Student: Which surface of the target does the binder cover?

Tutor: The target is a predicted Fe-Mo cluster-binding protein of the NifX family, from Gammaproteobacteria. The surface spans a helix, an acidic loop and neighbouring strands. Every structure and outcome here is computed, not measured.

Student: The target sequence is: MKIAVTSQNRKTVTGHAGRCRRFWIYTVDGGEVADKTLLELSKEESFHDSDSNAPHPLDGVDVLLTGGMGPGLAQRMARKGTEAQVTSETDPDAAIKHYLDSRAG

The starting nanobody, numbered sequentially rather than by an antibody scheme, is: QVQLQESGGGLVQAGGSLRLSCAASGSTFSLYRPGWYRQAPGKEREFVATIFSSGNAFYADSVKGRFTISRDNAKNTVYLQMNSLKPEDTAVYYCAVWAYRGGGDSGREVYWGQGTQVTVSS

This is the structural model for those sequences.
């Protein structure tokens, strides 16, 4: 499973997903984080500037976590099988842990 | 291989209800991110609803408030309850599942059912 977190400054969760160009990509295996990598988008690849019907670099992720998102982004992601959620966590690692804990019940 | 079988379609008068089912089977299968899509004659296939393992469900604006997606993991089945049906809902409804084929991290694949016809008469 792959989880993307908006992190424009690479340190904290970004408060708005639409124009964000940097994402931490977490690979989760068996409920544990196995890998964390940085994905950097061009300006034209941001959610704001990209065609919602075209292939996108984030099409491979299962979950998107962000501090906030504009109207319709959650639906855009859901159409491609990606769950987008708003998190109150400001640390990307904490956002991932919180998400995984909430699934475990 | 994942196999998806839709059922529950048919002819119904406007204002009526139908419940669609999609049963999934396969050697390494589980319901990973199931969803419903539909295609009316002469139109492109469009998103209807999906439900994530978190329990969060998402709907197209045209069906929000009228359709409810749910899942039964024990039966490996996803449902679409369609209430207050309109002639505009007439379409072939497809179940879809997003799944990984082992080994590769970059490629989620989508598997489609054969479809079930829903016809809403005025």

Suppose S54K/D105Q, in CDR2 and CDR3, goes into this binder, which has no reliable pose or contacts. What happens?

Tutor: Binding would probably weaken. The pose stays uncertain, so contacts cannot say why.

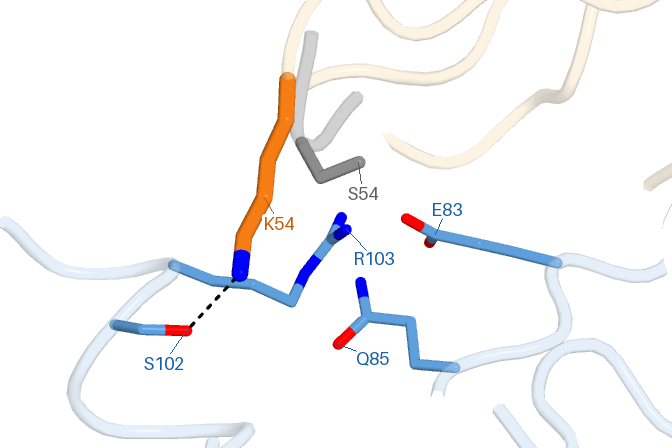
S54K near target E83 and R103, with the old side chain gray, the new orange and target residues blue. The close-ups each come from a single predicted structure, whose polar contacts are dashed; the description keeps to bonds found in a majority of the models.

Student: Quick check on R33L/Y100F, in CDR1 and CDR3, again without known contacts: gain, loss or wash?

Tutor: A predicted loss. Removing a charge and a hydroxyl yields no dependable pose.

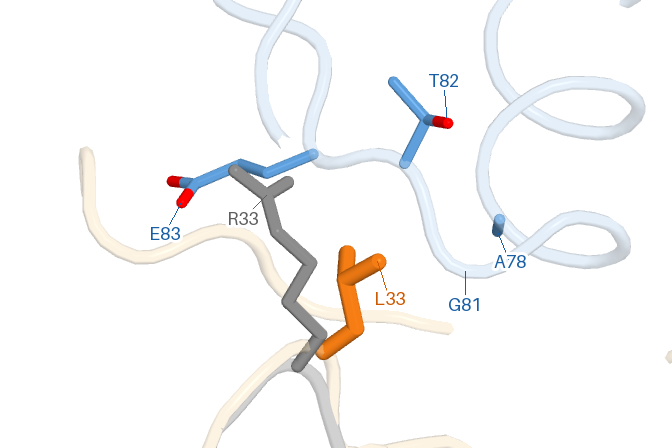
R33L near target A78, G81 and E83.

Student: Does T50S/Y100L, shrinking two unplaced residues in CDR2 and CDR3, bind less or more avidly?

Tutor: Less avidly, by prediction, with the placement still unresolved.

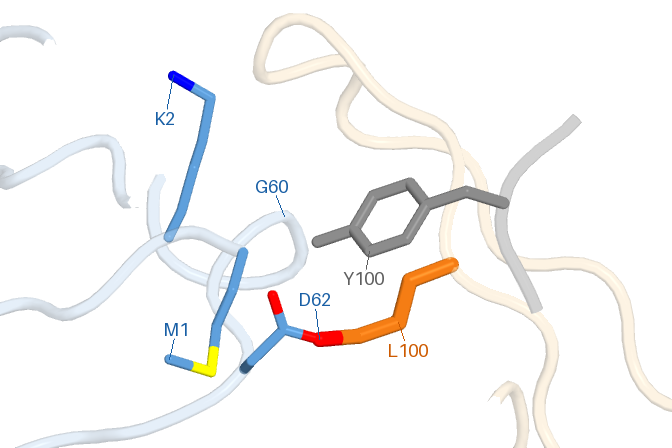
Y100L near target K2, G60 and D62.

Student: Suppose R33E/R108L removes unplaced arginines from CDR1 and CDR3?

Tutor: Binding would likely weaken, with no trustworthy interface to explain it.

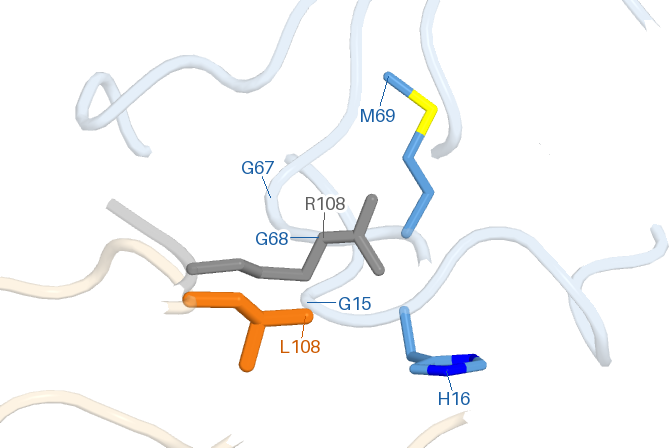
R108L near target H16, G67 and M69.

Student: And Y100S/R108E, two CDR3 residues still without defined partners: gain, loss or wash?

Tutor: A large predicted gain, making this the running best. A pose emerges, with binder S100 grazing target G60 and D62. Binder E108 forms a salt bridge to target K80, despite lying against the like-charged D59. That bridge may help, but neither replacement is isolated.

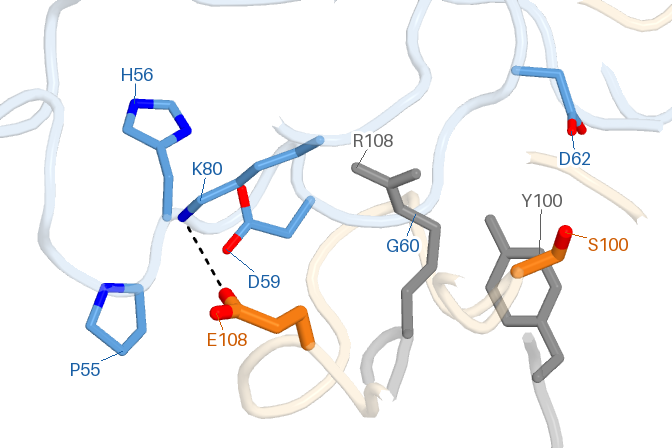
Y100S/R108E near target D59, G60, D62 and K80.

Student: CDR2's F58 rests on the target helix at A74, Q75 and A78, while E108 pairs with K80. Does F58Y/E108R bind less or more avidly?

Tutor: Far less avidly in the prediction, and the pose becomes unreliable. The added hydroxyl, the charge reversal or both could be responsible.

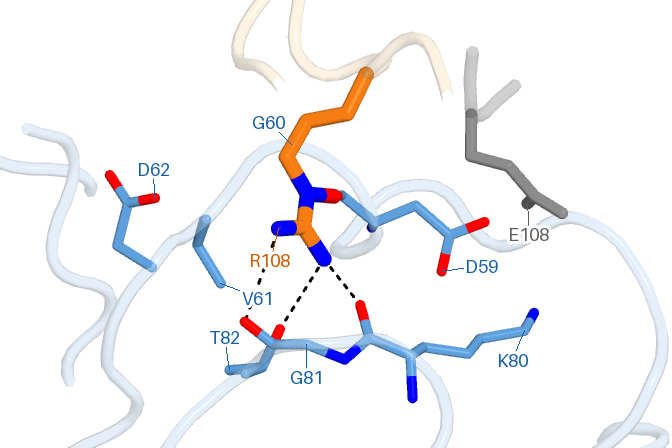
E108R near target D59, D62 and K80.

Student: In CDR3, W98 lies against target K80 and G107 has no lasting partner. Suppose we introduce W98Y/G107I?

Tutor: Binding would probably weaken. Y98 keeps K80 and hydrogen-bonds to the target's R79 backbone, while I107 finds nothing. The binder shifts, gaining hydrogen bonds to target D59 and D62, so the contacts don't readily explain the decline.

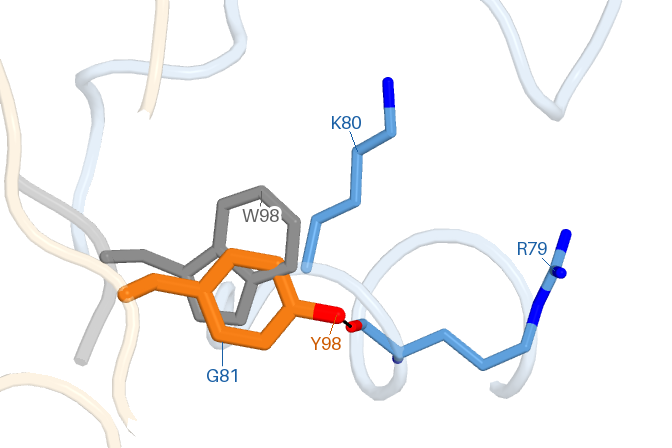
W98Y near target R79, K80 and G81.

Student: Binder R33 touches target G60, D62 and G81 and bonds to the K80 backbone; binder S54 hydrogen-bonds to target E83. R33T/S54W: gain, loss or wash?

Tutor: A large predicted loss, with no credible pose. Threonine lacks arginine's reach, and tryptophan may crowd a small polar site.

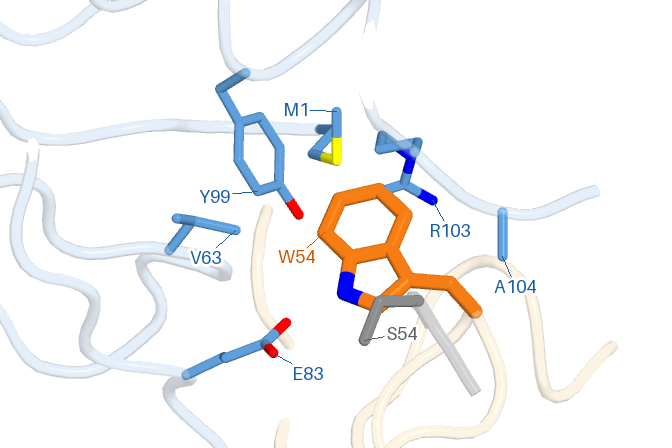
S54W near target M1, E83 and R103.

Student: CDR2's F52 covers target A78, G81, T82 and E83, and F58 sits on the helix. Is F52L/F58M less or more avid?

Tutor: Far less, as modelled, and the placement turns uncertain. Both replacements are hydrophobic, so flat rings may matter against this shallow surface.

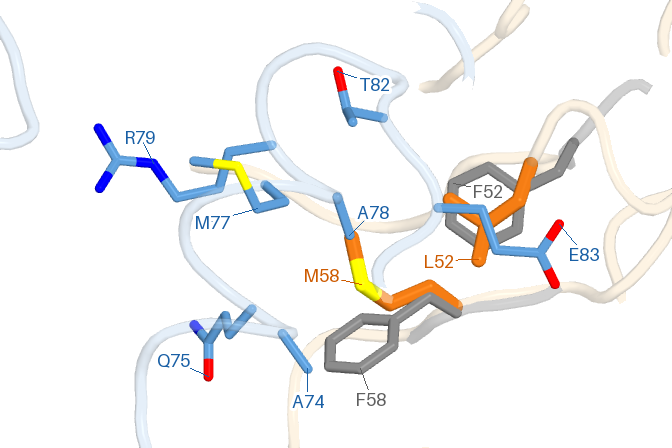
F52L/F58M near target A74, Q75, A78 and T82.

Student: Suppose F52Y/S54L alters that same ring and the serine bonded to target E83?

Tutor: Binding would likely fall sharply, and no firm pose remains. Leucine cannot make serine's hydrogen bond, and tyrosine's hydroxyl may not fit; either could be responsible.

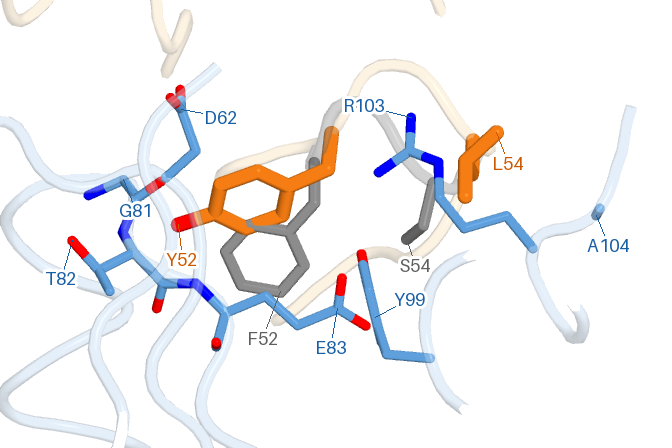
F52Y/S54L near target G81, T82 and E83.

Student: CDR2's S53 hydrogen-bonds to target R103, and CDR3's G102 bonds backbone to backbone with target D59. S53Y/G102N: gain, loss or wash?

Tutor: A predicted loss. Y53 only brushes target M1 and R103, and N102 has no stable contact. Losing those hydrogen bonds is the likely cost.

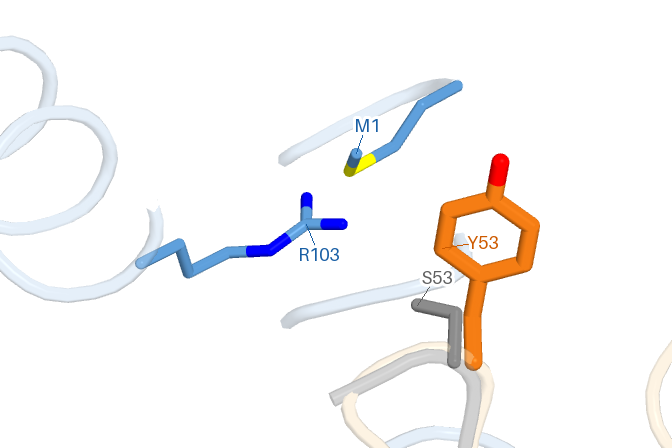
S53Y near target M1 and R103.

Student: CDR3's R101 skims target D59 and G60, and E108 still pairs with K80. Does R101G/E108R bind less or more avidly?

Tutor: Far less avidly, the prediction says. G101 makes only glancing contact. R108 forms a salt bridge with target D62 and hydrogen bonds to T82 and the V61, K80 and G81 backbone. But the binder shifts: its R33 loses packing with target G60 and G81, and its framework F47 leaves A78. Perhaps R33 and R108 compete for one patch.

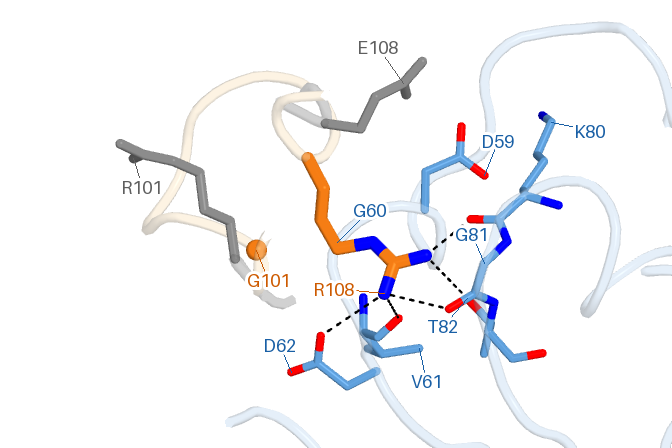
R101G/E108R near target G60, D62, K80 and G81.

Student: Binder T50 and F58 both touch target A78, with F58 also on A74 and Q75. Suppose we introduce T50M/F58L?

Tutor: Binding would probably weaken greatly, leaving no convincing pose. Methionine may be too long here, and leucine may cover the helix poorly.

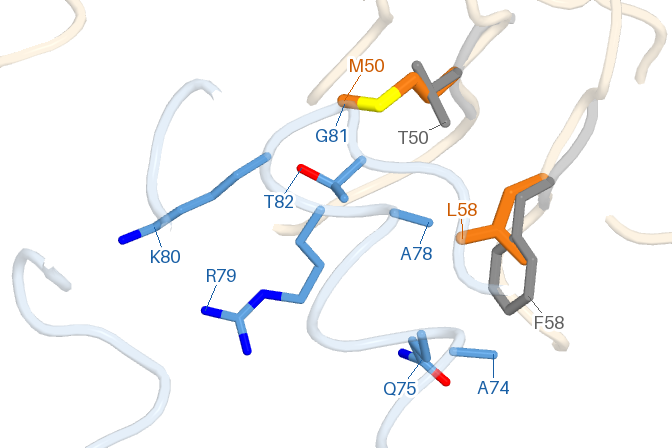
T50M/F58L near target A74, Q75 and A78.

Student: Binder R33 lies across target G60, D62 and G81, and E108 sits between D59 and K80. R33N/E108R: gain, loss or wash?

Tutor: A predicted gain, and the new running best. N33 hydrogen-bonds to the target backbone at D62 and G81. R108 makes a salt bridge with D62 and bonds to T82 and the backbone of D59, V61, K80 and G81. E108R fared badly in both steps that kept R33, so the shorter, neutral asparagine plausibly makes room, though those steps carried other replacements too.

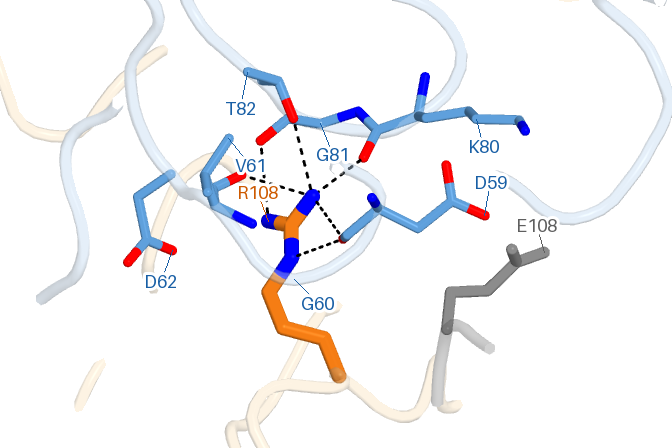
E108R near target D59, D62, G81 and T82.

Student: CDR2's N56 hydrogen-bonds to target E83, and F58 remains on the helix. Is N56D/F58W less or more avid?

Tutor: Far less, by prediction. D56 loses the contact, probably repelled by E83. W58 moves to target M69, G70 and P71, keeping A74 but leaving Q75 and A78. Either change could hurt.

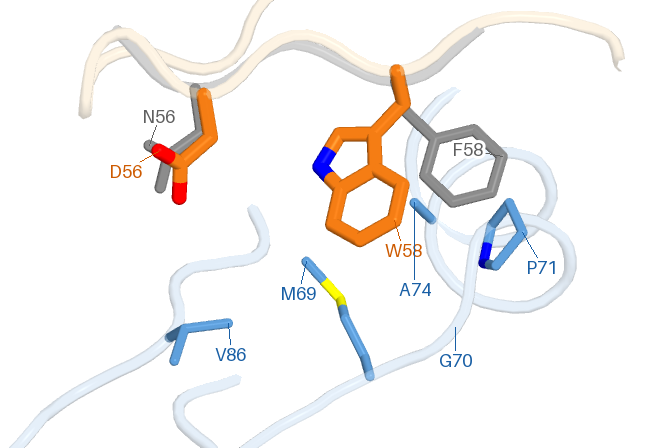
N56D/F58W near target M69, P71 and A74.

Student: Neither CDR1's Y32 nor CDR3's S100 now holds a steady contact. Suppose we introduce Y32N/S100Y?

Tutor: Binding would likely improve, so both replacements stay. N32 just reaches target D62, while Y100 nestles against K2, I25, L58, G60 and V61. The pose shifts, and binder R108 gives up its G60 contact and D59 hydrogen bond. Burying the ring may be the benefit, but the start also had Y100, so its value seems to depend on its neighbours.

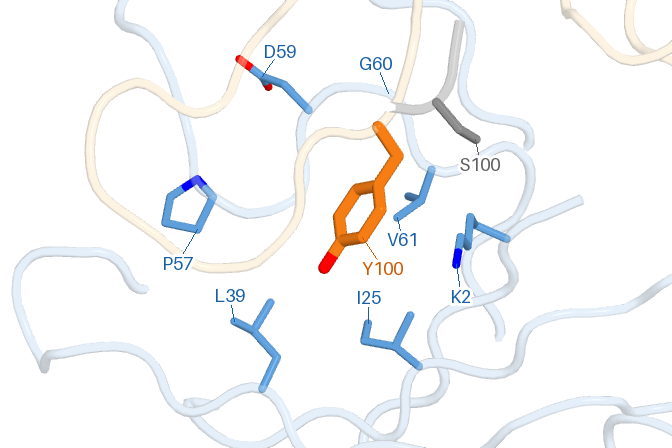
S100Y near target K2, I25, G60 and V61.

Student: Which design is best overall?

Tutor: That one, with a confident modelled interface and far better predicted binding than the start. Positions 100 and 108 have reverted, so only Y32N/R33N distinguishes it: QVQLQESGGGLVQAGGSLRLSCAASGSTFSLNNPGWYRQAPGKEREFVATIFSSGNAFYADSVKGRFTISRDNAKNTVYLQMNSLKPEDTAVYYCAVWAYRGGGDSGREVYWGQGTQVTVSS

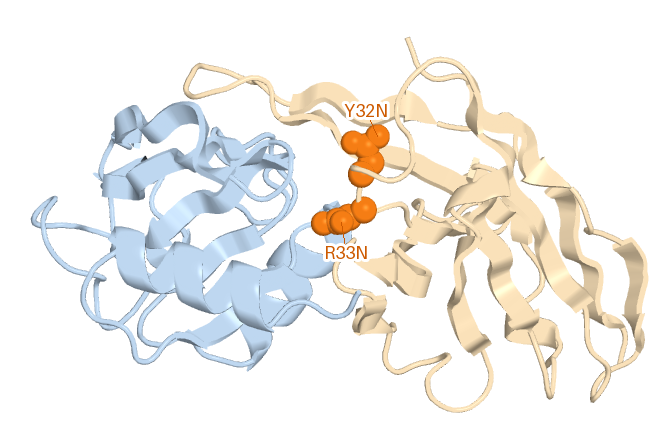
The final complex, target pale blue and binder pale orange, with side chains differing from the start as orange spheres.

Student: What does this target want from a binder?

Tutor: The predictions favor phenylalanines at binder 52 and 58 over the target's helix and following turn, supported by T50, framework F47 and Y37, and W98 against target K80. They favor small, neutral hydrogen-bonders: S54 and N56 for target E83, S53 for R103, and N33 for the D62 and G81 backbone. Alongside N32 and N33, Y100 covers the patch around target I25 and L58, while R108 ends up against P55.

They disfavor replacing either phenylalanine, adding bulk at binder 53 or 54, placing an acid beside target E83, and keeping arginines at both 33 and 108. Every step paired two replacements, so these single-position preferences remain inferences.